Interviewer: Which surface of the target does the binder cover? The target is a HicA family toxin of a type II toxin-antitoxin system from Prevotella intermedia, and the binder is a nanobody, numbered sequentially along its chain.

Target: MFAYMWHLCYLCIVDKTKEFFKFMKYNQLYKELRKAGCLLTQHGAEHDEWSNPSTGAKIRIPRHGSHEVKTGLLKKIYKVLLGQ

Starting binder: EVQLLESGGGLVQPGGSLRLSCAASGRTSSDYLLAWFRQAPGKERELVSEIDNDGNLYYADSVKGRFTISRDNSKNTLYLQMNSLKPEDTAVYYCNALWLRGDSLQEYWGQGTLVTVSS

The two are predicted to dock like this:
């Protein structure tokens, strides 16, 4: 009973994550990173540095606001900054 | 360019209320993502609330149900209504505007307004 309900909740979360990664634009990524506690900390020529001050993690992210983020890059950003 | 000026901070007792205002000047529009951040002594700056260009709202868990963000585009002003204030809400509150158009990512900060919650 609880295992079945947990399984349904897990499937809901996983489905939203897949759809989220599939269609995320850079503008939406920036908003989500700020909600998660990350900050824009340096400007570069074609990339900006984003940091998670709670862990000290940093990554450079392309400045392409209206473009969709490729899934592989998106997963790397979430892993580096948020441990996901 | 955008210039942001916060006001409405002050000393208030726990359980009290304050309303912060952020007057924006320069090139302003609904295209900016507008936000309130705060920084308590010895802590990192944190996002408190934001309102995007579609009117979607975000609140940090620590302020949900107590704080309300709103904007008045006719006055180019962002507000933060803070109710049921707690000592842990003591911080400098900053207005923030983020331009997310095309390949441009520009960020503007106000100078901050101090909120002190103390008995």
């Amino acid at each position: 009973m609880f295992a079945y309900m947990w399984h349904l909740c897990y499937l809901c979360i996983v489905d939203k994550t897949k759809e989220f990664f599939k269609f995320m634009k850079y503008n939406q990524l920036y908003k989500e990173l700020r909600k998660a506690g990350c900050l824009l900390t340096q400007h570069g020529a074609e990339h900006d540095e984003w940091s998670n001050p709670s862990t000290g993690a940093k990554i450079r992210i392309p400045r392409h606001g209206s473009h969709e983020v490729k899934t592989g890059l998106l997963k790397k950003i979430y892993k580096v900054l948020l441990g996901q | 360019e955008v210039q942001l000026l916060e006001s409405g901070g002050g000393l208030v007792q726990p359980g009290g209320s304050l309303r912060l205002s952020c007057a924006a000047s320069g090139r302003t529009s609904s295209d900016y993502l507008l936000a309130w951040f705060r920084q308590a002594p010895g802590k990192e700056r944190e996002l408190v609330s934001e309102i995007d260009n579609d009117g979607n709202l975000y609140y940090a868990d620590s302020v949900k149900g107590r704080f309300t963000i709103s904007r008045d585009n006719s006055k180019n002003t962002l507000y933060l209504q803070m109710n049921s204030l707690k000592p842990e809400d003591t911080a400098v509150y900053y207005c923030n505007a983020l331009w997310l158009r095309g390949d441009s990512l520009q960020e503007y900060w106000g100078q901050g307004t101090l909120v002190t919650v103390s008995s």

Designer: It covers a helix bearing Asn27, Tyr30, Lys31, Arg34 and Lys35, a strand with Leu39 and Leu40, and loops around Pro53 and Arg63. The structures and binding outcomes here are all predictions, with no measurements behind them.

Interviewer: Each round mutates the best design so far. Do alanine 35 to isoleucine in CDR1 and tyrosine 58 to histidine in CDR2 push predicted affinity up or down?

Designer: Far down, with no reliable pose. Ala35 grazed target Arg34, and Tyr58 lay against target Lys35. Isoleucine may crowd the site, or histidine may cover the lysine less well.

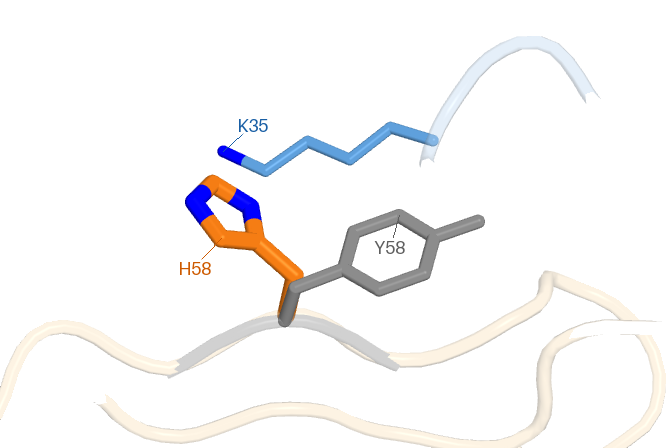
Tyrosine 58 to histidine, overlaid on the earlier pose near Lys35, with old side chains gray, new ones orange and target residues blue. Dashes in these pictures mark polar contacts in a single prediction; the text follows the consensus of the predictions, so the two can differ.

Interviewer: Can leucine 57 to isoleucine in CDR2 and glutamine 106 to arginine in CDR3 be regarded as beneficial?

Designer: Yes, predicted binding improves, and both carry forward. Position 57 makes no lasting contact either way, while Arg106 reaches just far enough to brush target His43. That hardly explains the gain.

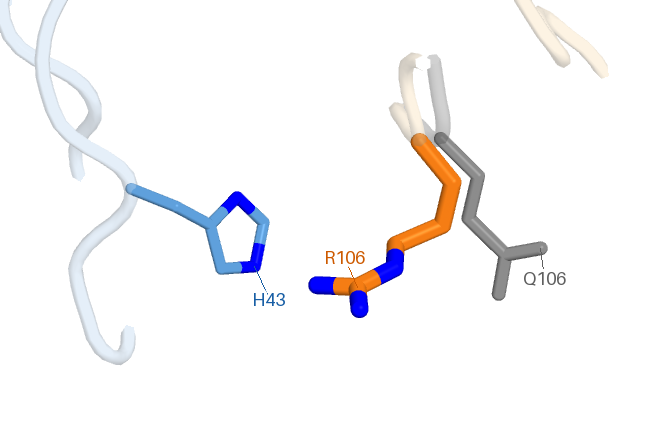
Glutamine 106 to arginine, beside target His43.

Interviewer: Does leucine 100 to isoleucine in CDR3, with arginine 106 back to glutamine, strengthen binding?

Designer: No, predicted binding gets much weaker. Leu100 rested on target Asn27, Tyr30 and Lys31; isoleucine, branching closer to the backbone, misses Lys31. The touch on target His43 also goes, as does the salt bridge from binder Glu50 to target Arg34.

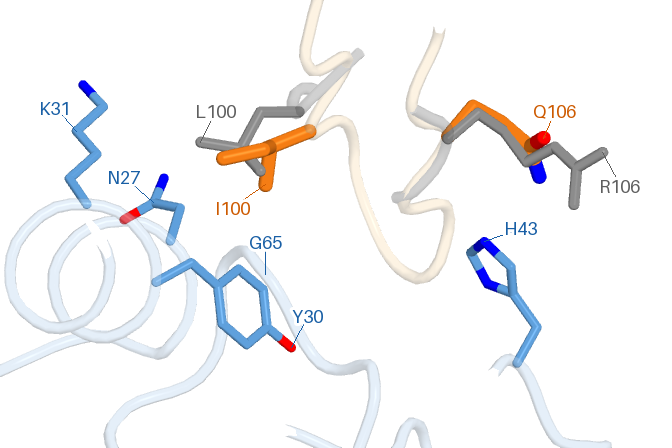
Leucine 100 to isoleucine and arginine 106 to glutamine, with target Asn27, Tyr30, Lys31 and His43.

Interviewer: So if I introduce arginine 101 to serine and serine 104 to proline in CDR3, does binding go down?

Designer: Yes, it is predicted to drop sharply, leaving the placement uncertain. Arg101 had no lasting contact, and Ser104 only skimmed target Arg63. Proline restricts the backbone and might distort the loop.

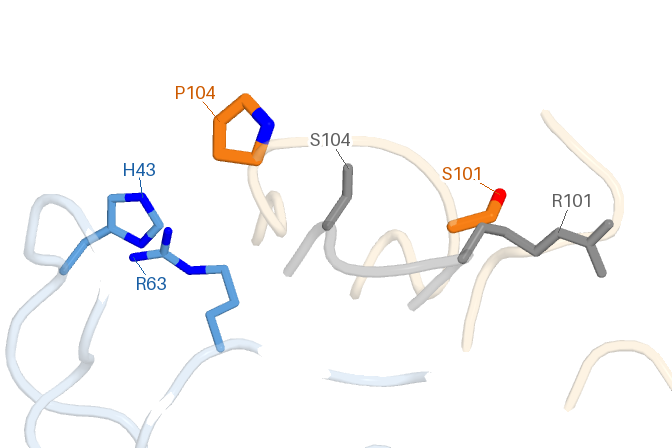
Serine 104 to proline and arginine 101 to serine, overlaid near target His43 and Arg63.

Interviewer: Which way do leucine 100 to phenylalanine and glycine 102 to valine in CDR3 move affinity?

Designer: Steeply down in the prediction, with no settled pose. Leu100 fitted against the target helix, and Gly102 passed close to target Gly65 and Ser66. Both replacements add bulk where room may be scarce.

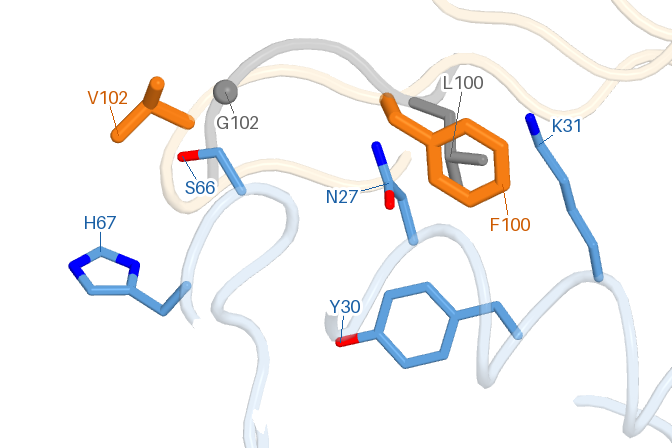
Leucine 100 to phenylalanine and glycine 102 to valine, with target Asn27, Tyr30, Lys31 and Ser66.

Interviewer: Are leucine 33 to aspartate in CDR1 and leucine 105 to isoleucine in CDR3 beneficial?

Designer: No, they are predicted to be very detrimental, and the pose becomes doubtful. Leu33 grazed target Lys31 and Arg34, while Leu105 nestled among target Tyr30, Leu40 and Arg63. Aspartate may be hard to bury, and isoleucine may be the wrong shape.

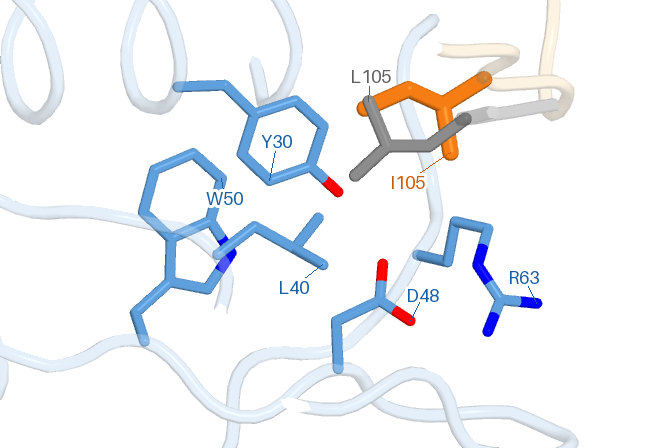
Leucine 105 to isoleucine, among target Tyr30, Leu40 and Arg63.

Interviewer: Do alanine 35 to glycine, aspartate 52 to alanine in CDR2 and serine 104 to arginine strengthen binding?

Designer: No, modelled binding is far weaker, without a dependable pose. Alanine cannot keep Asp52's salt bridge to target Lys31. Glycine gives up a light touch on target Arg34, and Arg104 could repel target Arg63.

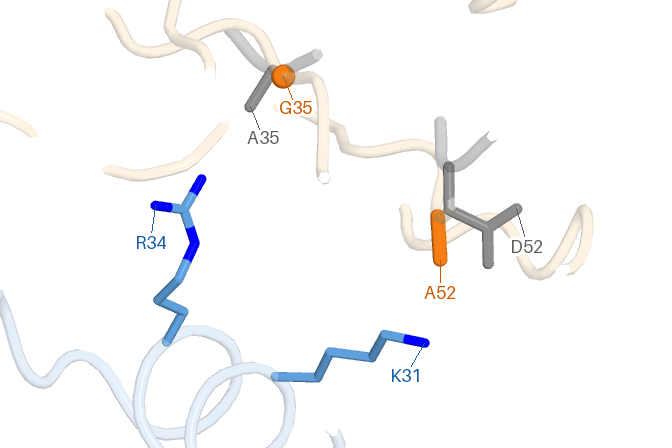
Aspartate 52 to alanine and alanine 35 to glycine, with target Lys31 and Arg34.

Interviewer: If I pair tyrosine 58 to histidine with arginine 106 to valine, does binding go down?

Designer: Yes, heavily in the prediction, and no clear pose emerges. Tyr58 covered target Lys35, and Arg106 brushed target His43. Histidine 58 has now fared badly with different partners, casting suspicion on the smaller, more polar ring.

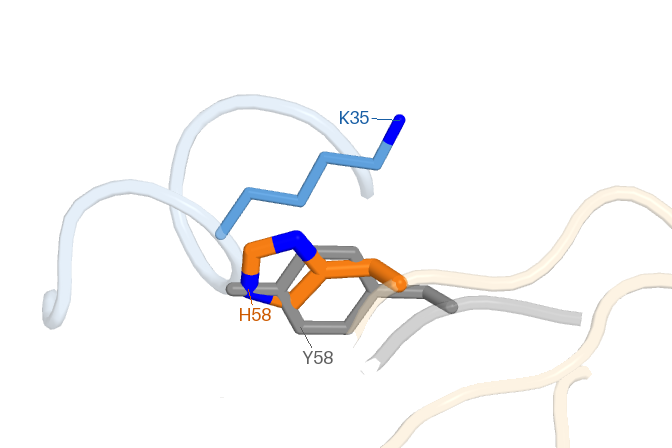
Tyrosine 58 to histidine, beside target Lys35.

Interviewer: Do leucine 98 to glutamate, leucine 105 to arginine and arginine 106 to serine, all in CDR3, raise or lower affinity?

Designer: They lower predicted affinity greatly and leave the pose unresolved. Leu98 leaned on target Arg34, and Leu105 on target Tyr30, Leu40 and Arg63. Charges probably substitute poorly for that nonpolar packing, and serine may no longer reach target His43.

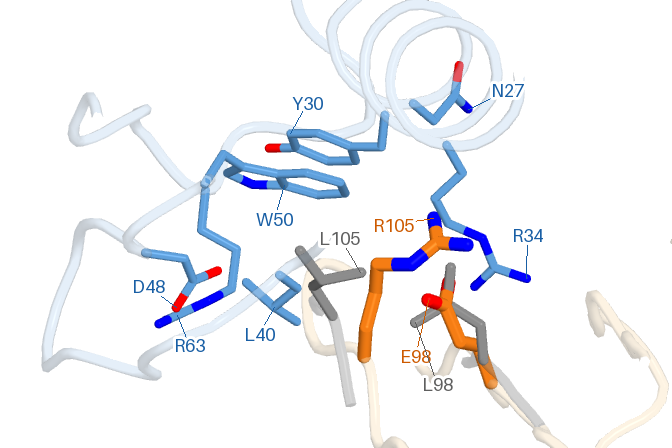
Leucine 105 to arginine and leucine 98 to glutamate, overlaid near target Tyr30, Arg34, Leu40 and Arg63.

Interviewer: Would leucine 105 to isoleucine and glutamate 107 to aspartate in CDR3 help engagement?

Designer: No, the predicted harm is large, with no trustworthy pose. Glu107 formed a salt bridge with target Arg34 and lay against target Leu40. Aspartate keeps the charge with less reach, but isoleucine 105 is again a suspect.

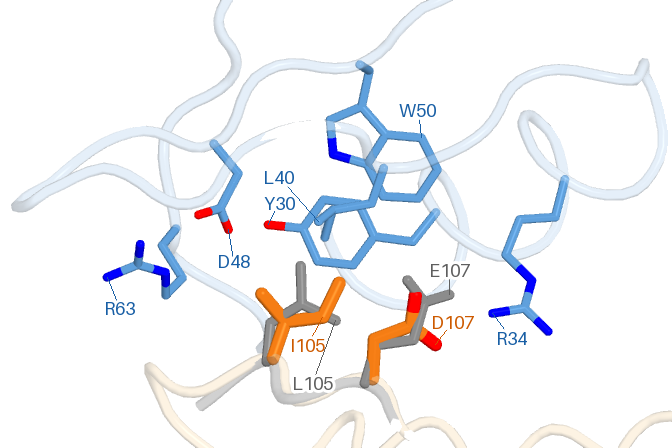
Leucine 105 to isoleucine and glutamate 107 to aspartate, with target Tyr30, Arg34 and Leu40.

Interviewer: Do leucine 98 to phenylalanine, leucine 100 to isoleucine and aspartate 103 to serine in CDR3 strengthen binding?

Designer: No, computed binding is much weaker and the placement unclear. Asp103 sat against target His64 and hydrogen-bonded to target His67 and the Gly65 backbone. Serine may fall short, while the other mutations reshape side chains that met the target helix.

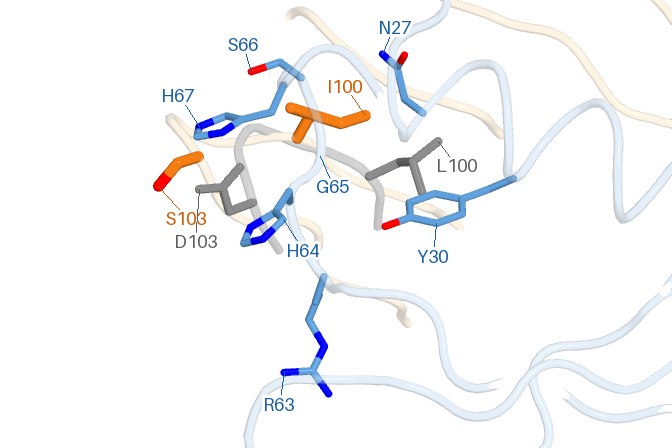
Aspartate 103 to serine and leucine 100 to isoleucine, with target Asn27, Tyr30, His64, Gly65 and His67.

Interviewer: With tyrosine 32 to phenylalanine in CDR1, plus tryptophan 99 to aspartate and glutamate 107 to asparagine in CDR3, does binding go down?

Designer: No, it is predicted to go up, and all three are kept. Positions 32 and 99 make no lasting contact before or after. Asn107 gives up the salt bridge, only grazing target Arg34 and Leu40, and binder Leu100 leaves target Tyr30 and Lys31. However, CDR2 gathers around Lys31: Asp52 adds packing, Asn53 a hydrogen bond and Asp54 a salt bridge. That may outweigh the losses, though no single mutation can be credited.

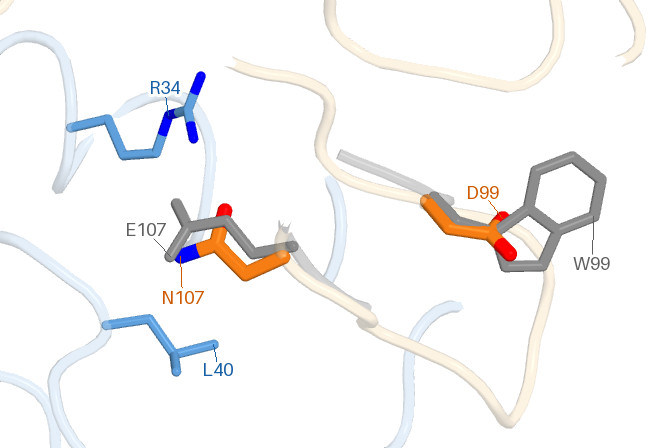
Glutamate 107 to asparagine and tryptophan 99 to aspartate, with target Arg34 and Leu40.

Interviewer: Do aspartate 52 to threonine, leucine 100 to alanine and aspartate 103 to serine push affinity up or down?

Designer: Far down in the model, with no firm pose. Threonine removes the charge paired with target Lys31, a plausible cost. Alanine offers target Asn27 less surface, and Asp103 was only skimming target Arg63.

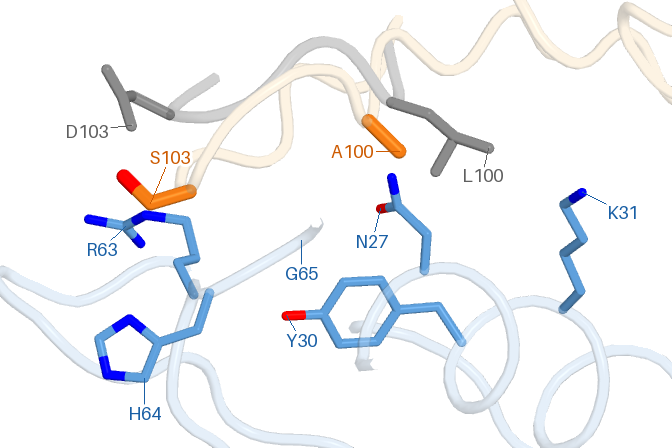
Leucine 100 to alanine and aspartate 103 to serine, overlaid near target Asn27, Lys31 and Arg63.

Interviewer: Can leucine 98 to glutamate with leucine 105 to methionine be considered beneficial?

Designer: No, they look highly detrimental in the prediction, and the pose is uncertain. Leu105 met target Tyr30, Leu40 and Arg63, its backbone hydrogen-bonding to target His43. Flexible methionine may fit less snugly, and glutamate's charge may not replace Leu98's packing against target Arg34.

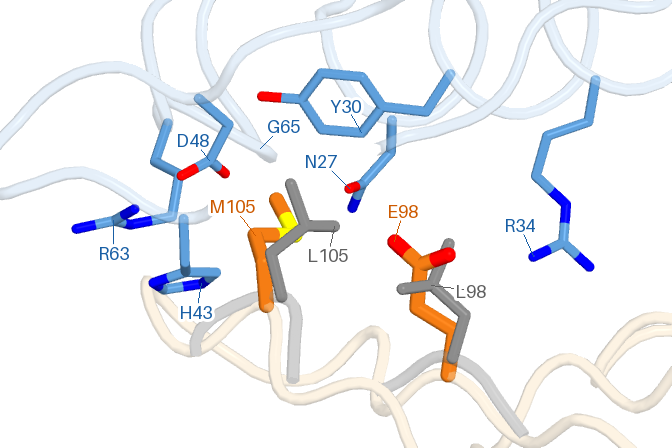
Leucine 105 to methionine and leucine 98 to glutamate, overlaid near target Tyr30, Arg34, His43 and Arg63.

Interviewer: Do asparagine 53 to serine and tyrosine 58 to tryptophan in CDR2 strengthen binding?

Designer: Yes, predicted binding strengthens, and both carry forward. Trp58 lies against target Lys35 as tyrosine did, and its broader ring may cover the lysine better. The gain comes despite losses: Ser53 drops the hydrogen bond to target Lys31, which also loses binder Asp52's packing and Asp54's salt bridge. Binder Glu50 leaves target Arg34 as well.

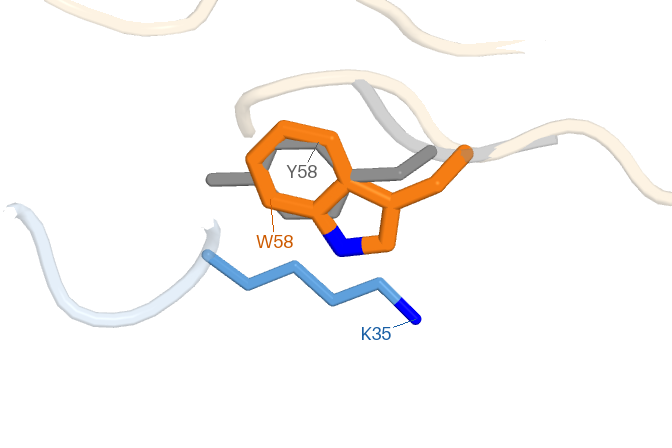
Tyrosine 58 to tryptophan, beside target Lys35.

Interviewer: If I introduce glutamate 50 to valine in CDR2, leucine 100 to phenylalanine and serine 104 to aspartate, does binding drop?

Designer: Yes, a large drop is predicted, with no convincing pose. Glu50 now pairs with target Lys35, a salt bridge valine cannot make. Phenylalanine may disturb Leu100's packing and backbone hydrogen bond at target Asn27. Ser104 only brushed target His43 and Arg63.

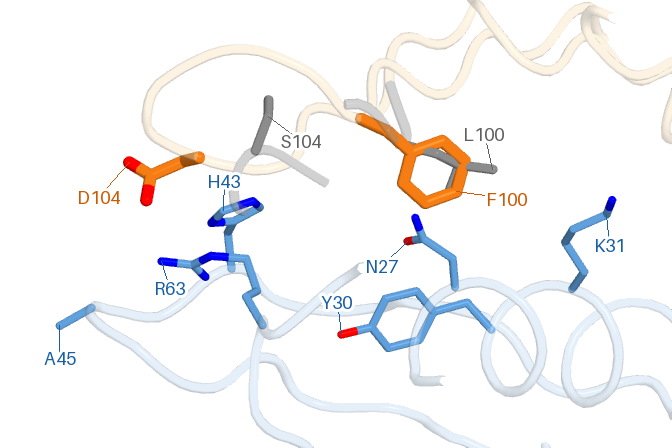
Leucine 100 to phenylalanine and serine 104 to aspartate, overlaid near target Asn27, His43 and Arg63.

Interviewer: Which way do tryptophan 58 to lysine and asparagine 107 back to glutamate send affinity?

Designer: Sharply down in the prediction, and the placement is unreliable. Asn107 only grazed target Arg34 and Leu40, and earlier designs accommodated glutamate there. The likelier cause is replacing the ring against target Lys35 with another positive charge.

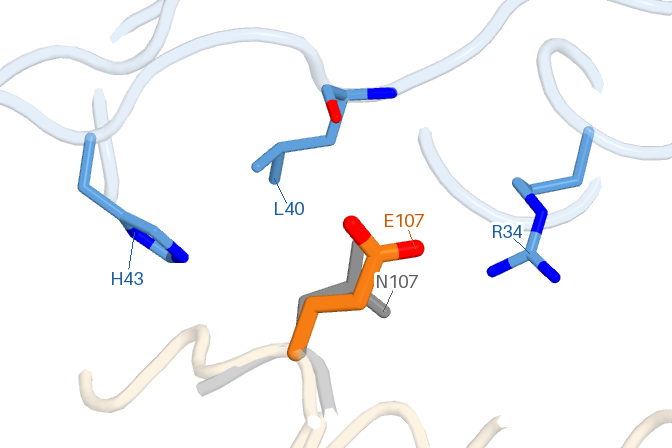
Asparagine 107 to glutamate, with target Arg34, Leu40 and His43.

Interviewer: Are leucine 98 to glycine, glycine 102 to tryptophan and arginine 106 to tryptophan beneficial?

Designer: No, they are predicted to be very harmful, leaving no credible pose. Glycine removes the side chain against target Arg34. The tryptophans may crowd spots where Gly102 just met target Gly65 and Arg106 just met target His43.

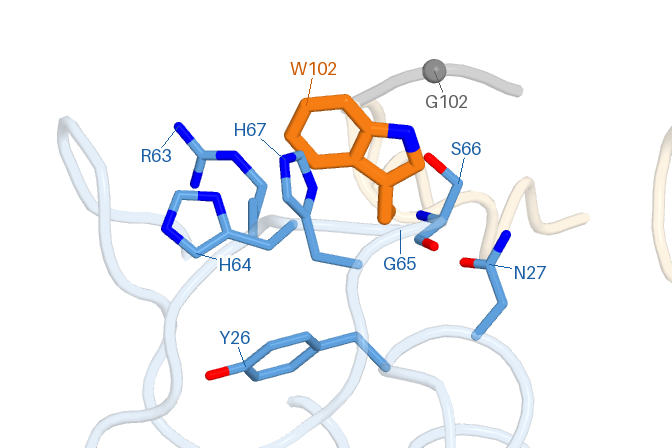
Glycine 102 to tryptophan, overlaid near target Arg63, His64 and Gly65.

Interviewer: Do threonine 28 to isoleucine in CDR1 and arginine 101 to serine strengthen binding?

Designer: No, predicted binding stays about the same, so neither is kept. Neither position holds a contact before or after. This suggests proline 104 was the trouble when it accompanied serine 101, although the background differed.

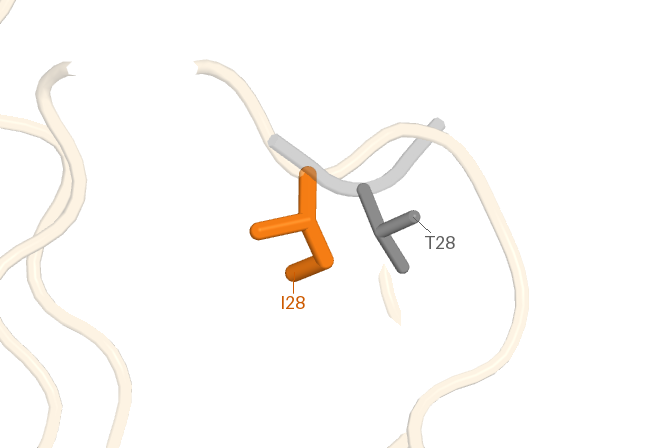
Threonine 28 to isoleucine, with no target residue close enough to draw.

Interviewer: Which design is best overall?

Designer: The one carrying Phe32, Ser53, Ile57, Trp58, Asp99, Arg106 and Asn107. It is predicted to bind far better than the start, with a confidently modelled interface.

Final binder: EVQLLESGGGLVQPGGSLRLSCAASGRTSSDFLLAWFRQAPGKERELVSEIDSDGNIWYADSVKGRFTISRDNSKNTLYLQMNSLKPEDTAVYYCNALDLRGDSLRNYWGQGTLVTVSS

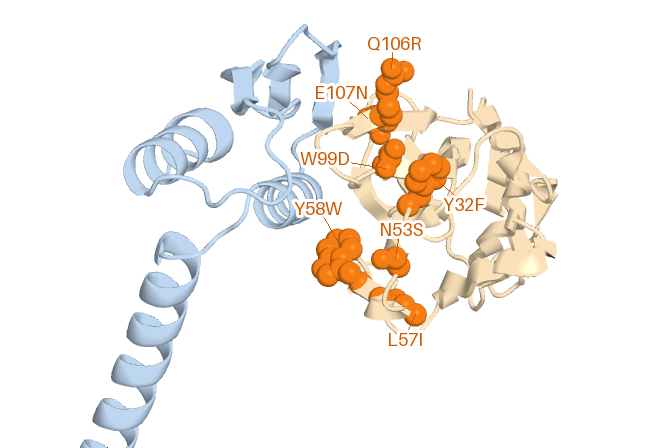
The final complex, with the target pale blue, the binder pale orange and changed side chains as orange spheres.

Interviewer: What does this target want from a binder?

Designer: The predictions favor pairing the helix's lysines with acids while covering its long side chains with nonpolar ones. Target Lys31 takes binder Asp52 and Leu33. Target Lys35 takes Glu50 and a large aromatic ring at 58. Target Arg34 takes Leu98, framework Phe37 and Leu47, and a hydrogen bond from Asn96; a salt bridge there appears dispensable.

In CDR3, they favor Leu100 against target Asn27, Asp103 by target Arg63 and Gly65, and Leu105 among target Tyr30, Leu40 and Arg63. They disfavor removing the acids at 50 and 52, histidine or lysine at 58, bulk at 102, proline at 104, and replacing leucine 98, 100 or 105, even conservatively. Because the mutations came in groups, each preference remains an inference.